# Reading a Minibinder Interface, One Change at a Time

Let's start on the target's surface. The target is a PrcB C-terminal domain-containing protein from Polycladomyces, and the binder covers a stretch of it made of three neighboring parts. One is a basic helix carrying Arg15, Arg16 and Gln19. The second is a mostly greasy loop running through Val89, Tyr90 and Pro91. The third is the segment from Ile93 to Pro97, with Ala59, Arg62 and Lys33 close by.

Everything here, poses and binding effects alike, came out of computation; nothing was measured at the bench.

Target sequence: MPERKESRGFKLITRRQEQRLPPSVFRWLSQYKKKKGAHLYDYDNRRYLLITLGEKPNAGYRLQLVKVEKGHNDTRIVVKVLSPAPGFVYPQIVTVPYLLAIVTGTPKVVDEATDALF

The binder was a 72-residue minibinder, and its starting version served as our first reference.

Starting binder sequence: MSFKFRKYKKIGKKLAKEAGYSKKEFKEIMKHIEQDQNAEKILQTFIKLLKAEIKGKSNLGSFSIFLKIKNQ

Structure prediction before any mutation:
Amino acid sequence: MPERKESRGFKLITRRQEQRLPPSVFRWLSQYKKKKGAHLYDYDNRRYLLITLGEKPNAGYRLQLVKVEKGHNDTRIVVKVLSPAPGFVYPQIVTVPYLLAIVTGTPKVVDEATDALF
Amino acid sequence: MSFKFRKYKKIGKKLAKEAGYSKKEFKEIMKHIEQDQNAEKILQTFIKLLKAEIKGKSNLGSFSIFLKIKNQ
Repeated sequence: MPERKESRGFKLITRRQEQRLPPSVFRWLSQYKKKKGAHLYDYDNRRYLLITLGEKPNAGYRLQLVKVEKGHNDTRIVVKVLSPAPGFVYPQIVTVPYLLAIVTGTPKVVDEATDALF
Repeated sequence: MSFKFRKYKKIGKKLAKEAGYSKKEFKEIMKHIEQDQNAEKILQTFIKLLKAEIKGKSNLGSFSIFLKIKNQ
């Protein structure tokens, strides 16, 4: 069965979907997950994008996909860094917040708040 | 541990599995929660985070933890 409607050159991969990734992609993911930034990996005619904050001290940090902007010769992926909210208490365990996606072309990953490249 | 805490733990276990977290990851997270004096409040927050991740509408990313207990 084809994947749902998200075959338009950007598709987020959930934790549940990670269980079905090729071993080569899993090895790449494990190698780069702790390295803050954006990482690309080409495997079997697919391009994987990992955006990671690296290690954070608690479970209150997450990445959120804000939008994907398709340009003439590039793709701009805008993400928001979510920090622990005031008034909430979080599990005090070291986490690695990330987004994993299948993309086409050469993406530029931008922090919504700073307009800086990841 | 209160009756309410045990109820939330069951809910959290189900949600963590649904989101794709392993049993081992859930146990490690719960160990840290249960040792905290704010355990119930933290568990409630964790459930909220899991629900947000499962919905997918927020385009919310995931996280992982690194399990320290491995065979030598």

In the starting model, the binder's helix 2 placed Glu25 in a salt bridge with the target's Arg15. Helix 3 laid Ile42, Thr45, Phe46 and Leu49 along the Val89–Pro91 loop. A late binder loop, with Leu60, Phe63 and Phe66, reached Arg62, Thr95 and Val96. Each mutant below was compared with the reference of its moment.

## 1. Gly20→Thr

Gly20 sat in the binder's first loop, only grazing the target's Arg15, Arg16 and Gln19. The change put a branched, polar side chain there.

Our model estimated that Gly20→Thr strongly diminished binding, so the reference stayed as it was. Thr20 had no reliably modelled position, so contacts can't explain the drop. Threonine's extra bulk in a tight spot is one possible reason.

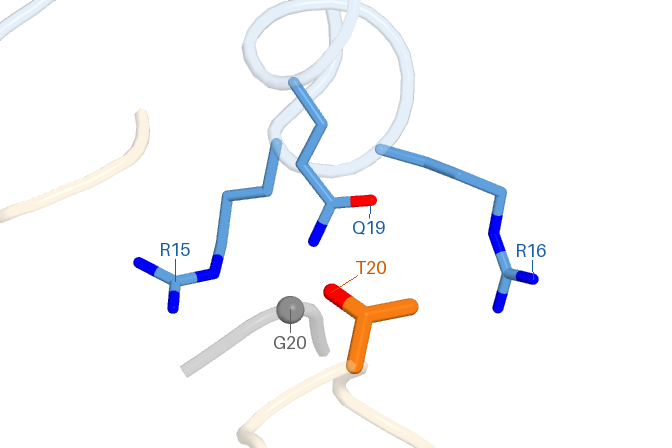
Close-up of Gly20→Thr near the target's Arg15, Arg16 and Gln19, with the old side chain gray, the new one orange and the target's residues blue. Dashes in these pictures mark polar contacts in a single prediction; the description keeps to bonds found in a majority of the models.

## 2. Leu49→Tyr

Leu49, on helix 3, rested against the target's Tyr90. The change swapped a compact greasy side chain for a larger aromatic one with a hydroxyl.

Predicted binding to the target after Leu49→Tyr was reduced, tentatively, and the reference was kept. The model gave no dependable placement for Tyr49. The added size may have been hard to fit, but no contact shows it.

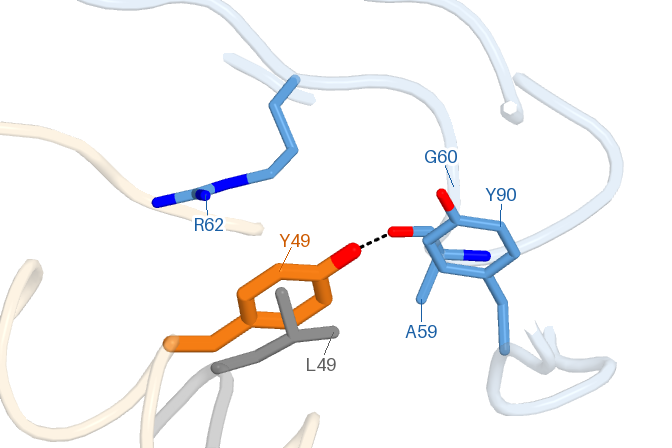
Close-up of Leu49→Tyr with the target's Ala59, Gly60, Arg62 and Tyr90.

## 3. Ser64→Thr

Ser64, in the late loop, made only slight contact with the target's Arg15, Val94 and Tyr98. The change added a single methyl group.

With Ser64→Thr on the binder, predicted binding was down against the reference, which stayed in place. Yet Thr64 appeared well engaged: it touched the target's Lys33 and Val96, and its backbone hydrogen-bonded with the backbone of Val96. The contacts don't explain this result, and they remind us that more contacts need not mean better predicted binding.

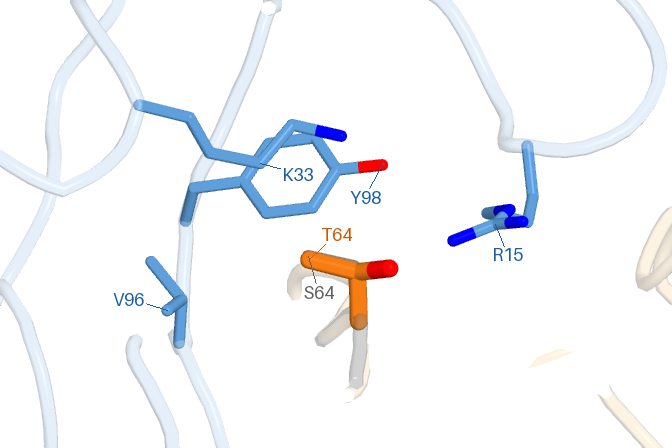
Close-up of Ser64→Thr with the target's Arg15, Lys33, Val96 and Tyr98.

## 4. Ile42→Asp + Thr45→Val

Both positions lie on helix 3, facing the greasy loop. Ile42 touched the target's Val89, Tyr90 and Pro91. Thr45 touched Val89 and Tyr90, and its side chain hydrogen-bonded to the backbone of Val89.

We evaluated Ile42→Asp + Thr45→Val, and this binder was predicted to bind more weakly than the reference, which we retained. Neither new residue was placed with confidence. Valine's side chain can't form a hydrogen bond, so losing the one to Val89 may have contributed, but the two changes were never separated.

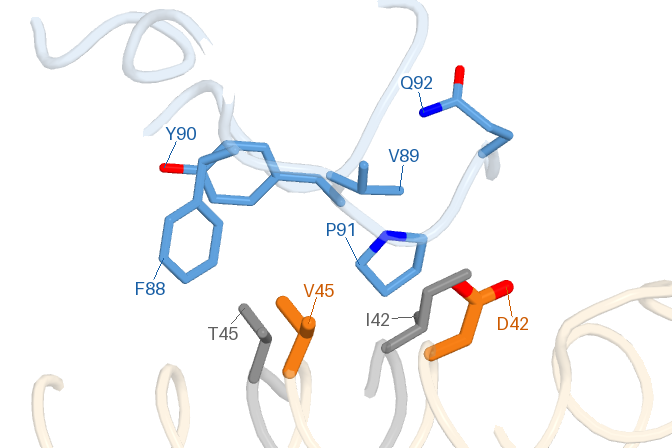
Close-up of Ile42→Asp and Thr45→Val with the target's Phe88, Val89, Tyr90, Pro91 and Gln92.

## 5. Gly20→Ala

Here we returned to Gly20, which lightly brushed the target's Arg15, Arg16 and Gln19. This time the change added just one methyl group.

In silico, the Gly20→Ala mutant's affinity was about on par with the reference, and the reference was not replaced. Ala20 touched Arg15 and Arg16, and its backbone hydrogen-bonded to Arg15. Alanine is smaller than threonine, which may be why this spot accepted it more easily.

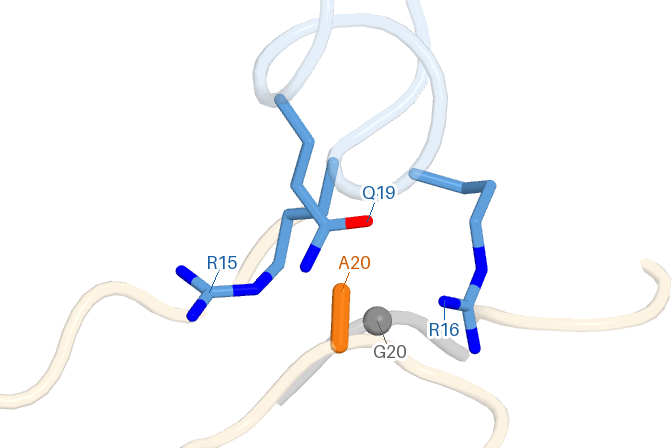
Close-up of Gly20→Ala with the target's Arg15, Arg16 and Gln19.

## 6. Ile42→Thr + Leu60→Phe

Ile42 again contributed its contacts with the target's Val89, Tyr90 and Pro91. Leu60, in the late loop, lay against the target's Arg62. One change made a greasy residue more polar, and the other made a greasy residue larger and aromatic.

Our model estimated that Ile42→Thr + Leu60→Phe left binding about the same, so the reference held. Thr42 still reached Tyr90 and Pro91 but no longer Val89, while Phe60 now touched Gln64. The contacts that remained may have been enough to compensate, though the pair can't tell us what each change did.

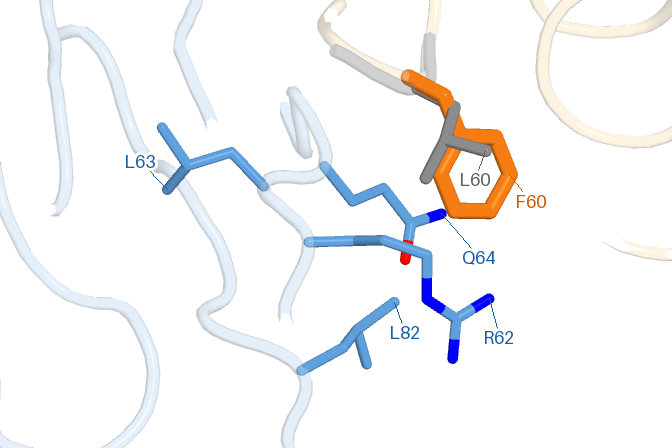
Close-up of Ile42→Thr and Leu60→Phe, showing the Leu60→Phe site with the target's Arg62, Leu63, Gln64 and Leu82.

## 7. Leu67→Lys

Leu67, near the end of the late loop, had no steady contact with the target. The change gave it a long, positively charged side chain.

Predicted binding to the target after Leu67→Lys was improved, tentatively, and this mutant became the new reference. Lys67 formed a salt bridge with the target's Glu55, although it also sat near the like-charged Lys34. The likely reason is that attraction to Glu55 outweighed repulsion from Lys34.

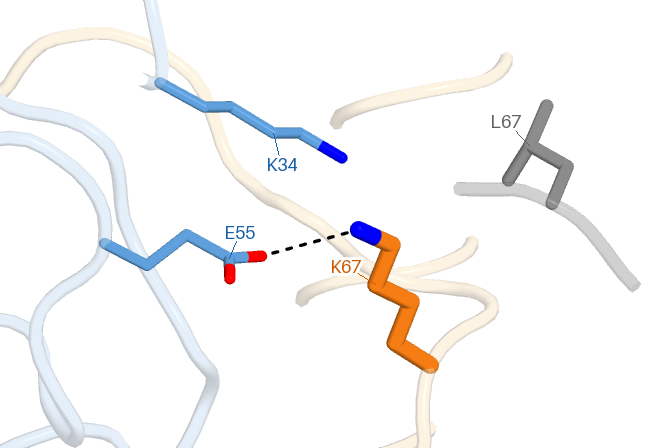
Close-up of Leu67→Lys with the target's Lys34 and Glu55, the old binder laid onto the new pose.

## 8. Ser64→Pro

In the new reference, Ser64 touched the target's Val94, and the two backbones shared a hydrogen bond. The change brought in proline.

With Ser64→Pro on the binder, predicted binding was down against the reference, so Lys67 was carried on with Ser64 intact. Pro64 touched the target's Lys34, Val94 and Val96, but the backbone hydrogen bond was gone. Proline has no backbone N–H, which probably made that pairing harder to keep.

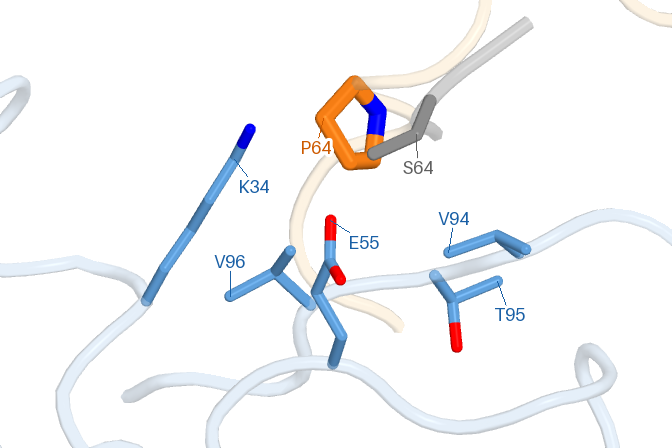
Close-up of Ser64→Pro with the target's Lys34, Glu55, Val94, Thr95 and Val96.

## 9. Phe63→Ser

Phe63, in the late loop, lay against the target's Ile93 and Thr95. The change replaced a large aromatic ring with a small polar side chain.

We evaluated Phe63→Ser, and this binder was predicted to bind far more weakly than the reference, which remained. Ser63's backbone hydrogen-bonded to the target's Arg15, but the whole pose shifted. Gly61 gained a backbone pairing with the target's Leu63, and Lys68 reached Val94. In exchange, Leu49 lost Ala59, and Asn59 lost both its backbone pairing with Leu63 and its contact with Leu99. The much smaller side chain probably left too little surface against Ile93 and Thr95.

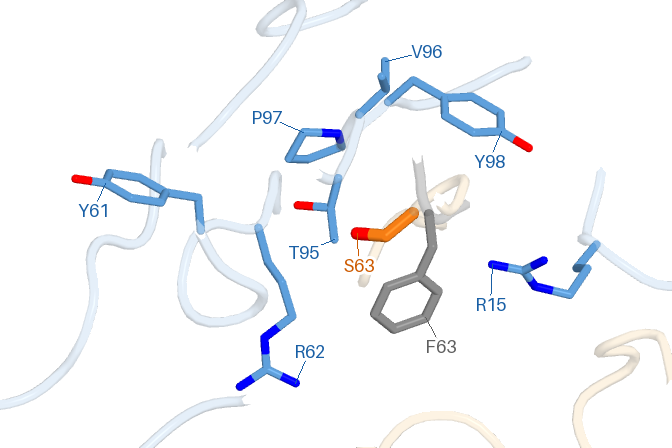
Close-up of Phe63→Ser with the target's Arg15, Tyr61, Arg62, Thr95, Val96, Pro97 and Tyr98, the old binder laid onto the new pose.

## 10. Leu60→Glu + Ser62→Tyr

Leu60 now touched the target's Ala59. Two residues along, Ser62 hydrogen-bonded to the target's Lys33 and paired backbone to backbone with Val96. The changes brought a negative charge to the first site and a bulky aromatic to the second.

In silico, the affinity of the Leu60→Glu + Ser62→Tyr mutant declined sharply relative to the reference, which we kept. Neither new side chain had a trustworthy position. Tyrosine's much greater size at a site that held serine may have been a problem, but the changes came together, so neither can be blamed alone.

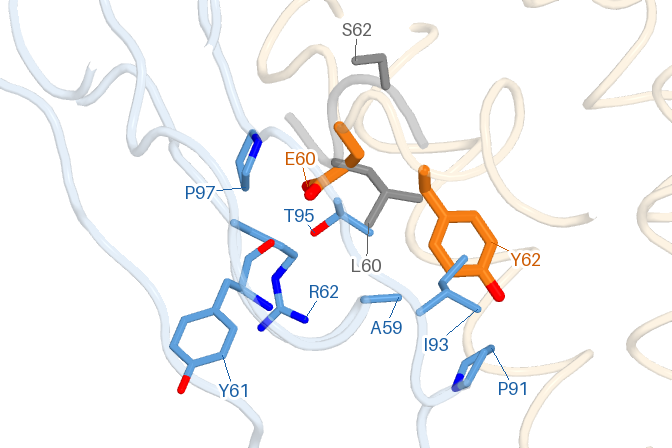
Close-up of Leu60→Glu and Ser62→Tyr with the target's Ala59, Tyr61, Arg62, Pro91, Ile93, Thr95 and Pro97.

## 11. Ala19→Glu + Phe46→Arg

Ala19, on helix 1, was just within reach of the target's Arg15. Phe46, on helix 3, lay against the target's Pro91. The changes put a negative charge near the arginine and a positive charge beside the proline.

Our model estimated that Ala19→Glu + Phe46→Arg greatly diminished binding, and the reference was unchanged. Neither new residue was confidently placed. A charged side chain is a poor substitute for phenylalanine against Pro91, which may be part of the reason, though the pair leaves the cause open.

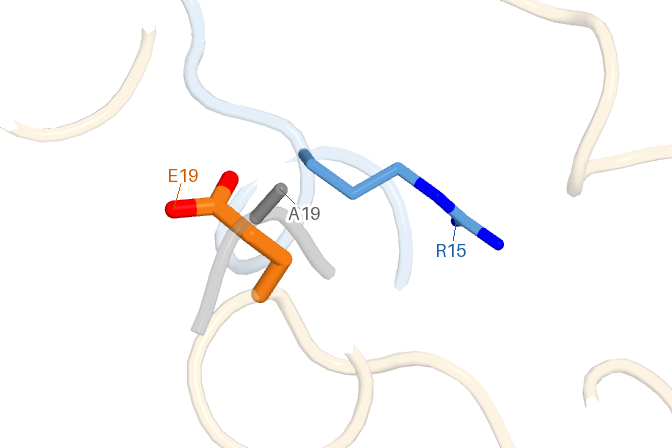
Close-up of Ala19→Glu and Phe46→Arg, showing the Ala19→Glu site with the target's Arg15.

## 12. Phe46→Asp + Leu49→Met

Phe46 made the same contact with the target's Pro91. Its helix 3 neighbor Leu49 touched the target's Ala59, Arg62 and Tyr90. One change introduced a negative charge; the other kept a greasy side chain but made it more flexible.

Predicted binding to the target after Phe46→Asp + Leu49→Met was heavily reduced, tentatively, and the reference stood. No reliable contacts emerged for either residue. Aspartate can't offer Pro91 the greasy surface that phenylalanine does, a plausible cause that this pair doesn't isolate.

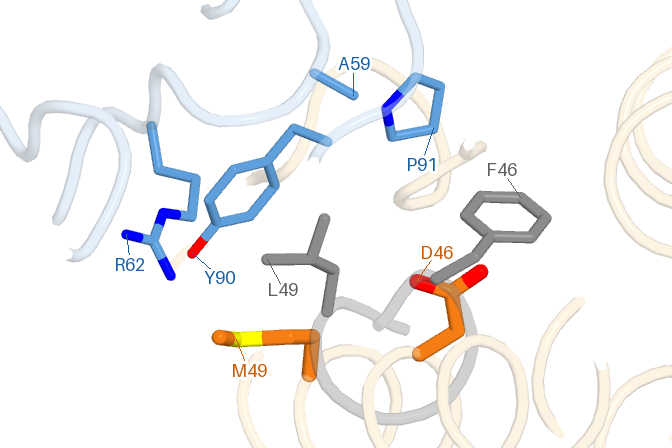
Close-up of Phe46→Asp and Leu49→Met with the target's Ala59, Arg62, Tyr90 and Pro91.

## 13. Ile29→Gln + Leu60→Ile

Ile29, on helix 2, touched the target's Ile93, and Leu60 touched Ala59. The first change was greasy to polar; the second only altered the side chain's shape.

With Ile29→Gln + Leu60→Ile on the binder, predicted binding was far down against the reference, which we held on to. Gln29 still touched Ile93, and Ile60 touched both Ala59 and Thr95. Elsewhere, Gly61 lost its backbone hydrogen bond to the target's Arg15, and Phe63 lost Thr95. Those losses may explain the drop, but not which change caused it.

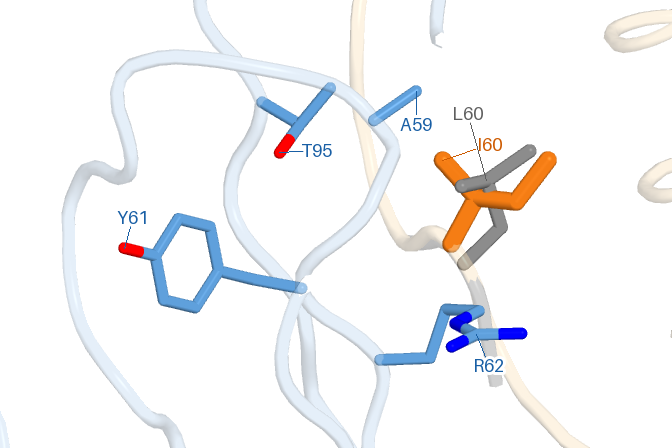
Close-up of Ile29→Gln and Leu60→Ile, showing the Leu60→Ile site with the target's Ala59, Tyr61, Arg62 and Thr95.

## 14. Leu60→Asn

This change took Leu60 by itself, replacing its greasy contact with the target's Ala59 with a polar amide.

We evaluated Leu60→Asn, and this binder was predicted to bind far more weakly than the reference, which stayed put. Asn60 gained a hydrogen bond to the target's Gln64, but the pose moved. Asn59's backbone pairing switched from the target's Leu63 to Leu65, and its contact with Leu99 vanished. Ser62 picked up Tyr98, while Gly61 lost its backbone hydrogen bond to Arg15. A polar side chain probably suits the spot beside Ala59 less well than a greasy one.

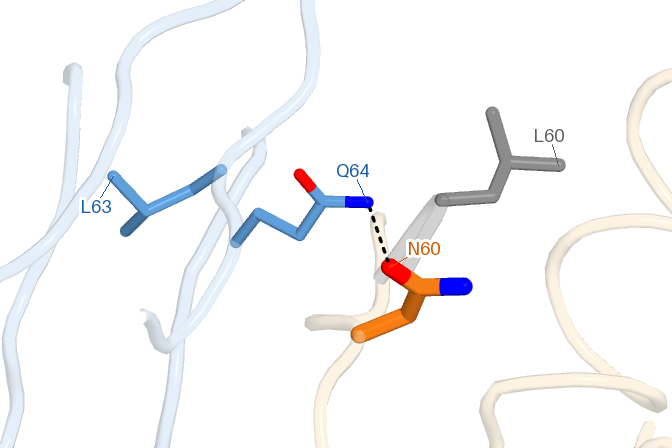
Close-up of Leu60→Asn with the target's Leu63 and Gln64, the old binder laid onto the new pose.

## 15. Glu25→Trp + Ile29→Tyr

Both residues sit on helix 2. In this reference Glu25 had only a faint contact with the target's Arg15, while Ile29 touched Ile93. Both changes installed large aromatics.

In silico, the affinity of the Glu25→Trp + Ile29→Tyr mutant declined severely relative to the reference, which was retained. Neither aromatic was placed with confidence. Two bulky side chains on one helix face may have been hard to accommodate, but we can't assign the loss to either.

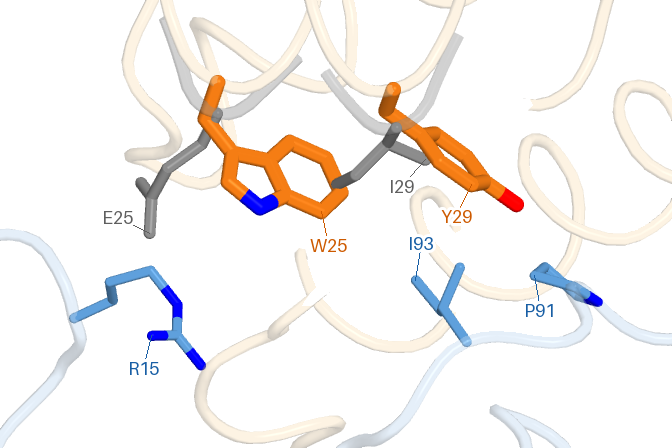
Close-up of Glu25→Trp and Ile29→Tyr with the target's Arg15, Pro91 and Ile93.

## 16. Ser62→Leu

Ser62 was tested alone here, with its hydrogen bond to the target's Lys33 and its backbone pairing with Val96. The change made it larger and greasy.

Our model estimated that Ser62→Leu greatly diminished binding, so the reference kept its serine. Leu62 had no dependable modelled contacts. Leucine's side chain can't hydrogen-bond, which may matter beside Lys33.

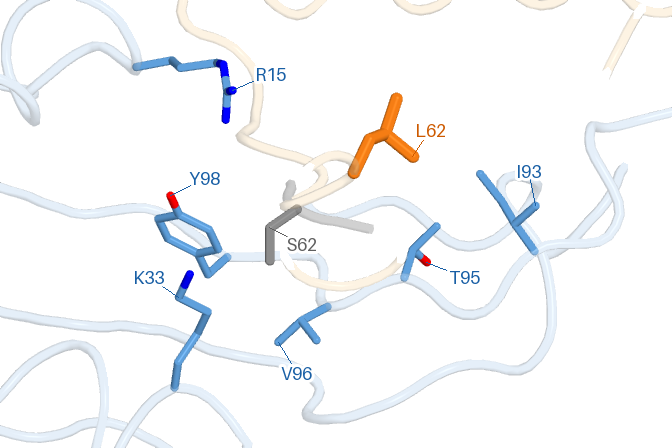
Close-up of Ser62→Leu with the target's Arg15, Lys33, Ile93, Thr95, Val96 and Tyr98.

## 17. Phe63→Tyr

Back at Phe63, against the target's Ile93 and Thr95, the change kept the ring and added a hydroxyl.

Predicted binding to the target after Phe63→Tyr was sharply reduced, tentatively, and the reference persisted. Tyr63 touched Thr95 and Pro97, and its backbone hydrogen-bonded to Arg15, but the pose shifted again. Ser64 paired with Val96, Ile65 reached Ile93 and Phe66 reached Lys34. Against that, Leu60 lost Ala59, Gly61 lost Arg15 and Ser62 lost Lys33. Those losses may have outweighed the gains.

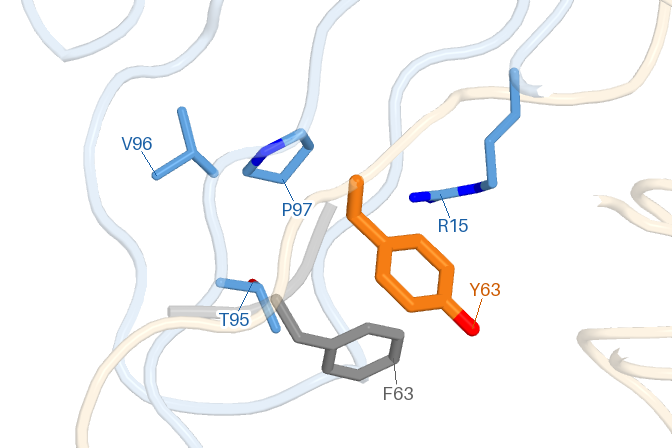
Close-up of Phe63→Tyr with the target's Arg15, Thr95, Val96 and Pro97, the old binder laid onto the new pose.

## 18. Ile42→Glu + Phe63→His

Ile42 touched the target's Val89, Tyr90 and Pro91; Phe63 touched Ile93 and Thr95. The changes brought in a negative charge and a smaller, more polar ring.

With Ile42→Glu + Phe63→His on the binder, predicted binding was roughly flat against the reference, which was not replaced. Glu42 kept all three loop contacts, and His63's backbone hydrogen-bonded to Arg15. The pose shifted: Asn38 and Lys41 gained Val89, while Phe46 lost Pro91 and Asn59 lost Leu63 and Leu99. Gains and losses may have roughly cancelled.

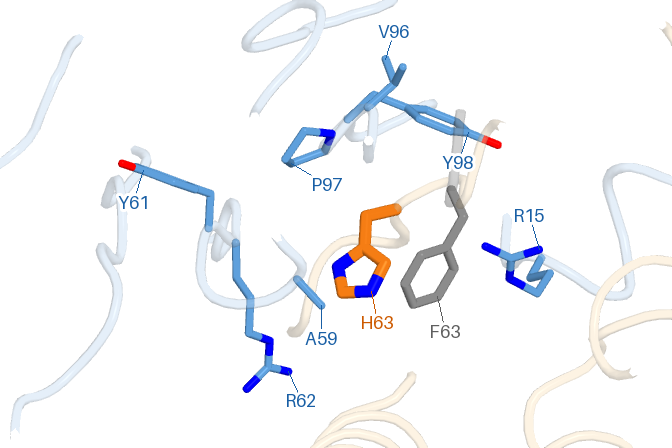
Close-up of Ile42→Glu and Phe63→His, showing the Phe63→His site with the target's Arg15, Ala59, Tyr61, Arg62, Val96, Pro97 and Tyr98, the old binder laid onto the new pose.

## 19. Asn59→Thr + Leu60→Phe

Asn59 paired backbone to backbone with the target's Leu63 and touched Leu99. Leu60 touched Ala59. The changes put a branched side chain at the first site and a larger aromatic at the second.

We evaluated Asn59→Thr + Leu60→Phe, and this binder was predicted to bind more strongly than the reference, so it took over that role. Thr59 kept the pairing with Leu63 but not the contact with Leu99, and Phe60 still touched Ala59. The listed contacts don't account for the gain. Phenylalanine's larger greasy surface may help, but the pair doesn't isolate it.

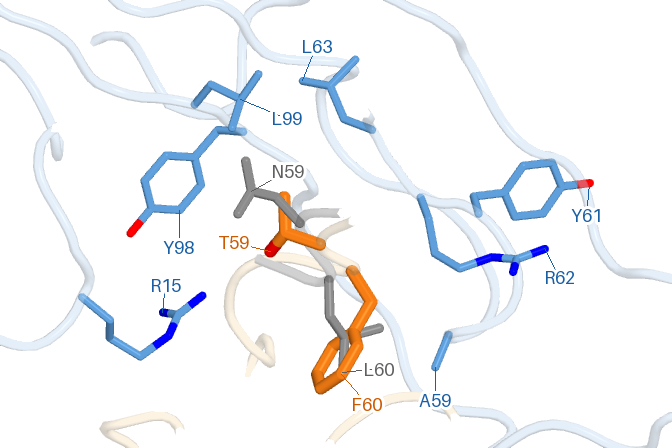
Close-up of Asn59→Thr and Leu60→Phe with the target's Arg15, Ala59, Tyr61, Arg62, Leu63, Tyr98 and Leu99.

## The final design

The last mutant was the overall best, carrying Leu67→Lys, Asn59→Thr and Leu60→Phe. It was predicted to bind far better than the starting binder, with a confidently modelled interface. Lys67's salt bridge was not among that final model's confident contacts, so its role stays less certain.

Final binder sequence: MSFKFRKYKKIGKKLAKEAGYSKKEFKEIMKHIEQDQNAEKILQTFIKLLKAEIKGKSTFGSFSIFKKIKNQ

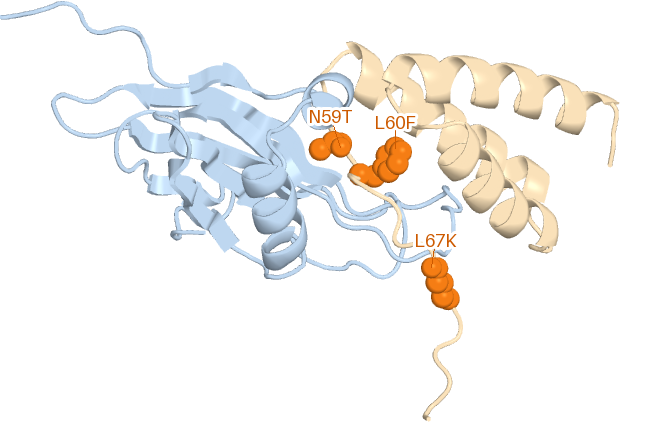
The whole final complex, with the target pale blue, the binder pale orange and the side chains that differ from the start shown as orange spheres.

## What this target wants from a binder

The predictions favor a greasy helix 3 against the Val89–Pro91 loop. Keep Phe46 on Pro91 and Leu49 near Tyr90: charge at 46 appeared only in mutants that did far worse, though always with a second change, and tyrosine at 49 alone did worse. Thr45, with its side-chain hydrogen bond to Val89, looks worth keeping, on less certain evidence. Position 42 seems more forgiving, since threonine and glutamate each appeared in pairs that held level.

In the late loop, the predictions favor a small serine at 62, beside Lys33, and serine at 64, where both threonine and proline did worse. Position 60 wants a greasy side chain, with phenylalanine looking promising and asparagine poor. Phenylalanine is the safest choice at 63: serine and tyrosine each cost a lot, while histidine held level only alongside another change.

Near Arg15, keep residue 20 tiny; glycine and alanine were about equal, and threonine was much worse. Ile29, against Ile93, is best left alone, although its replacements were tested only in pairs. At 67, a positive charge within reach of Glu55 is favored. Above all, avoid bulk where the fit is tight and charge against Pro91, and don't assume that a new contact will pay for a shifted pose.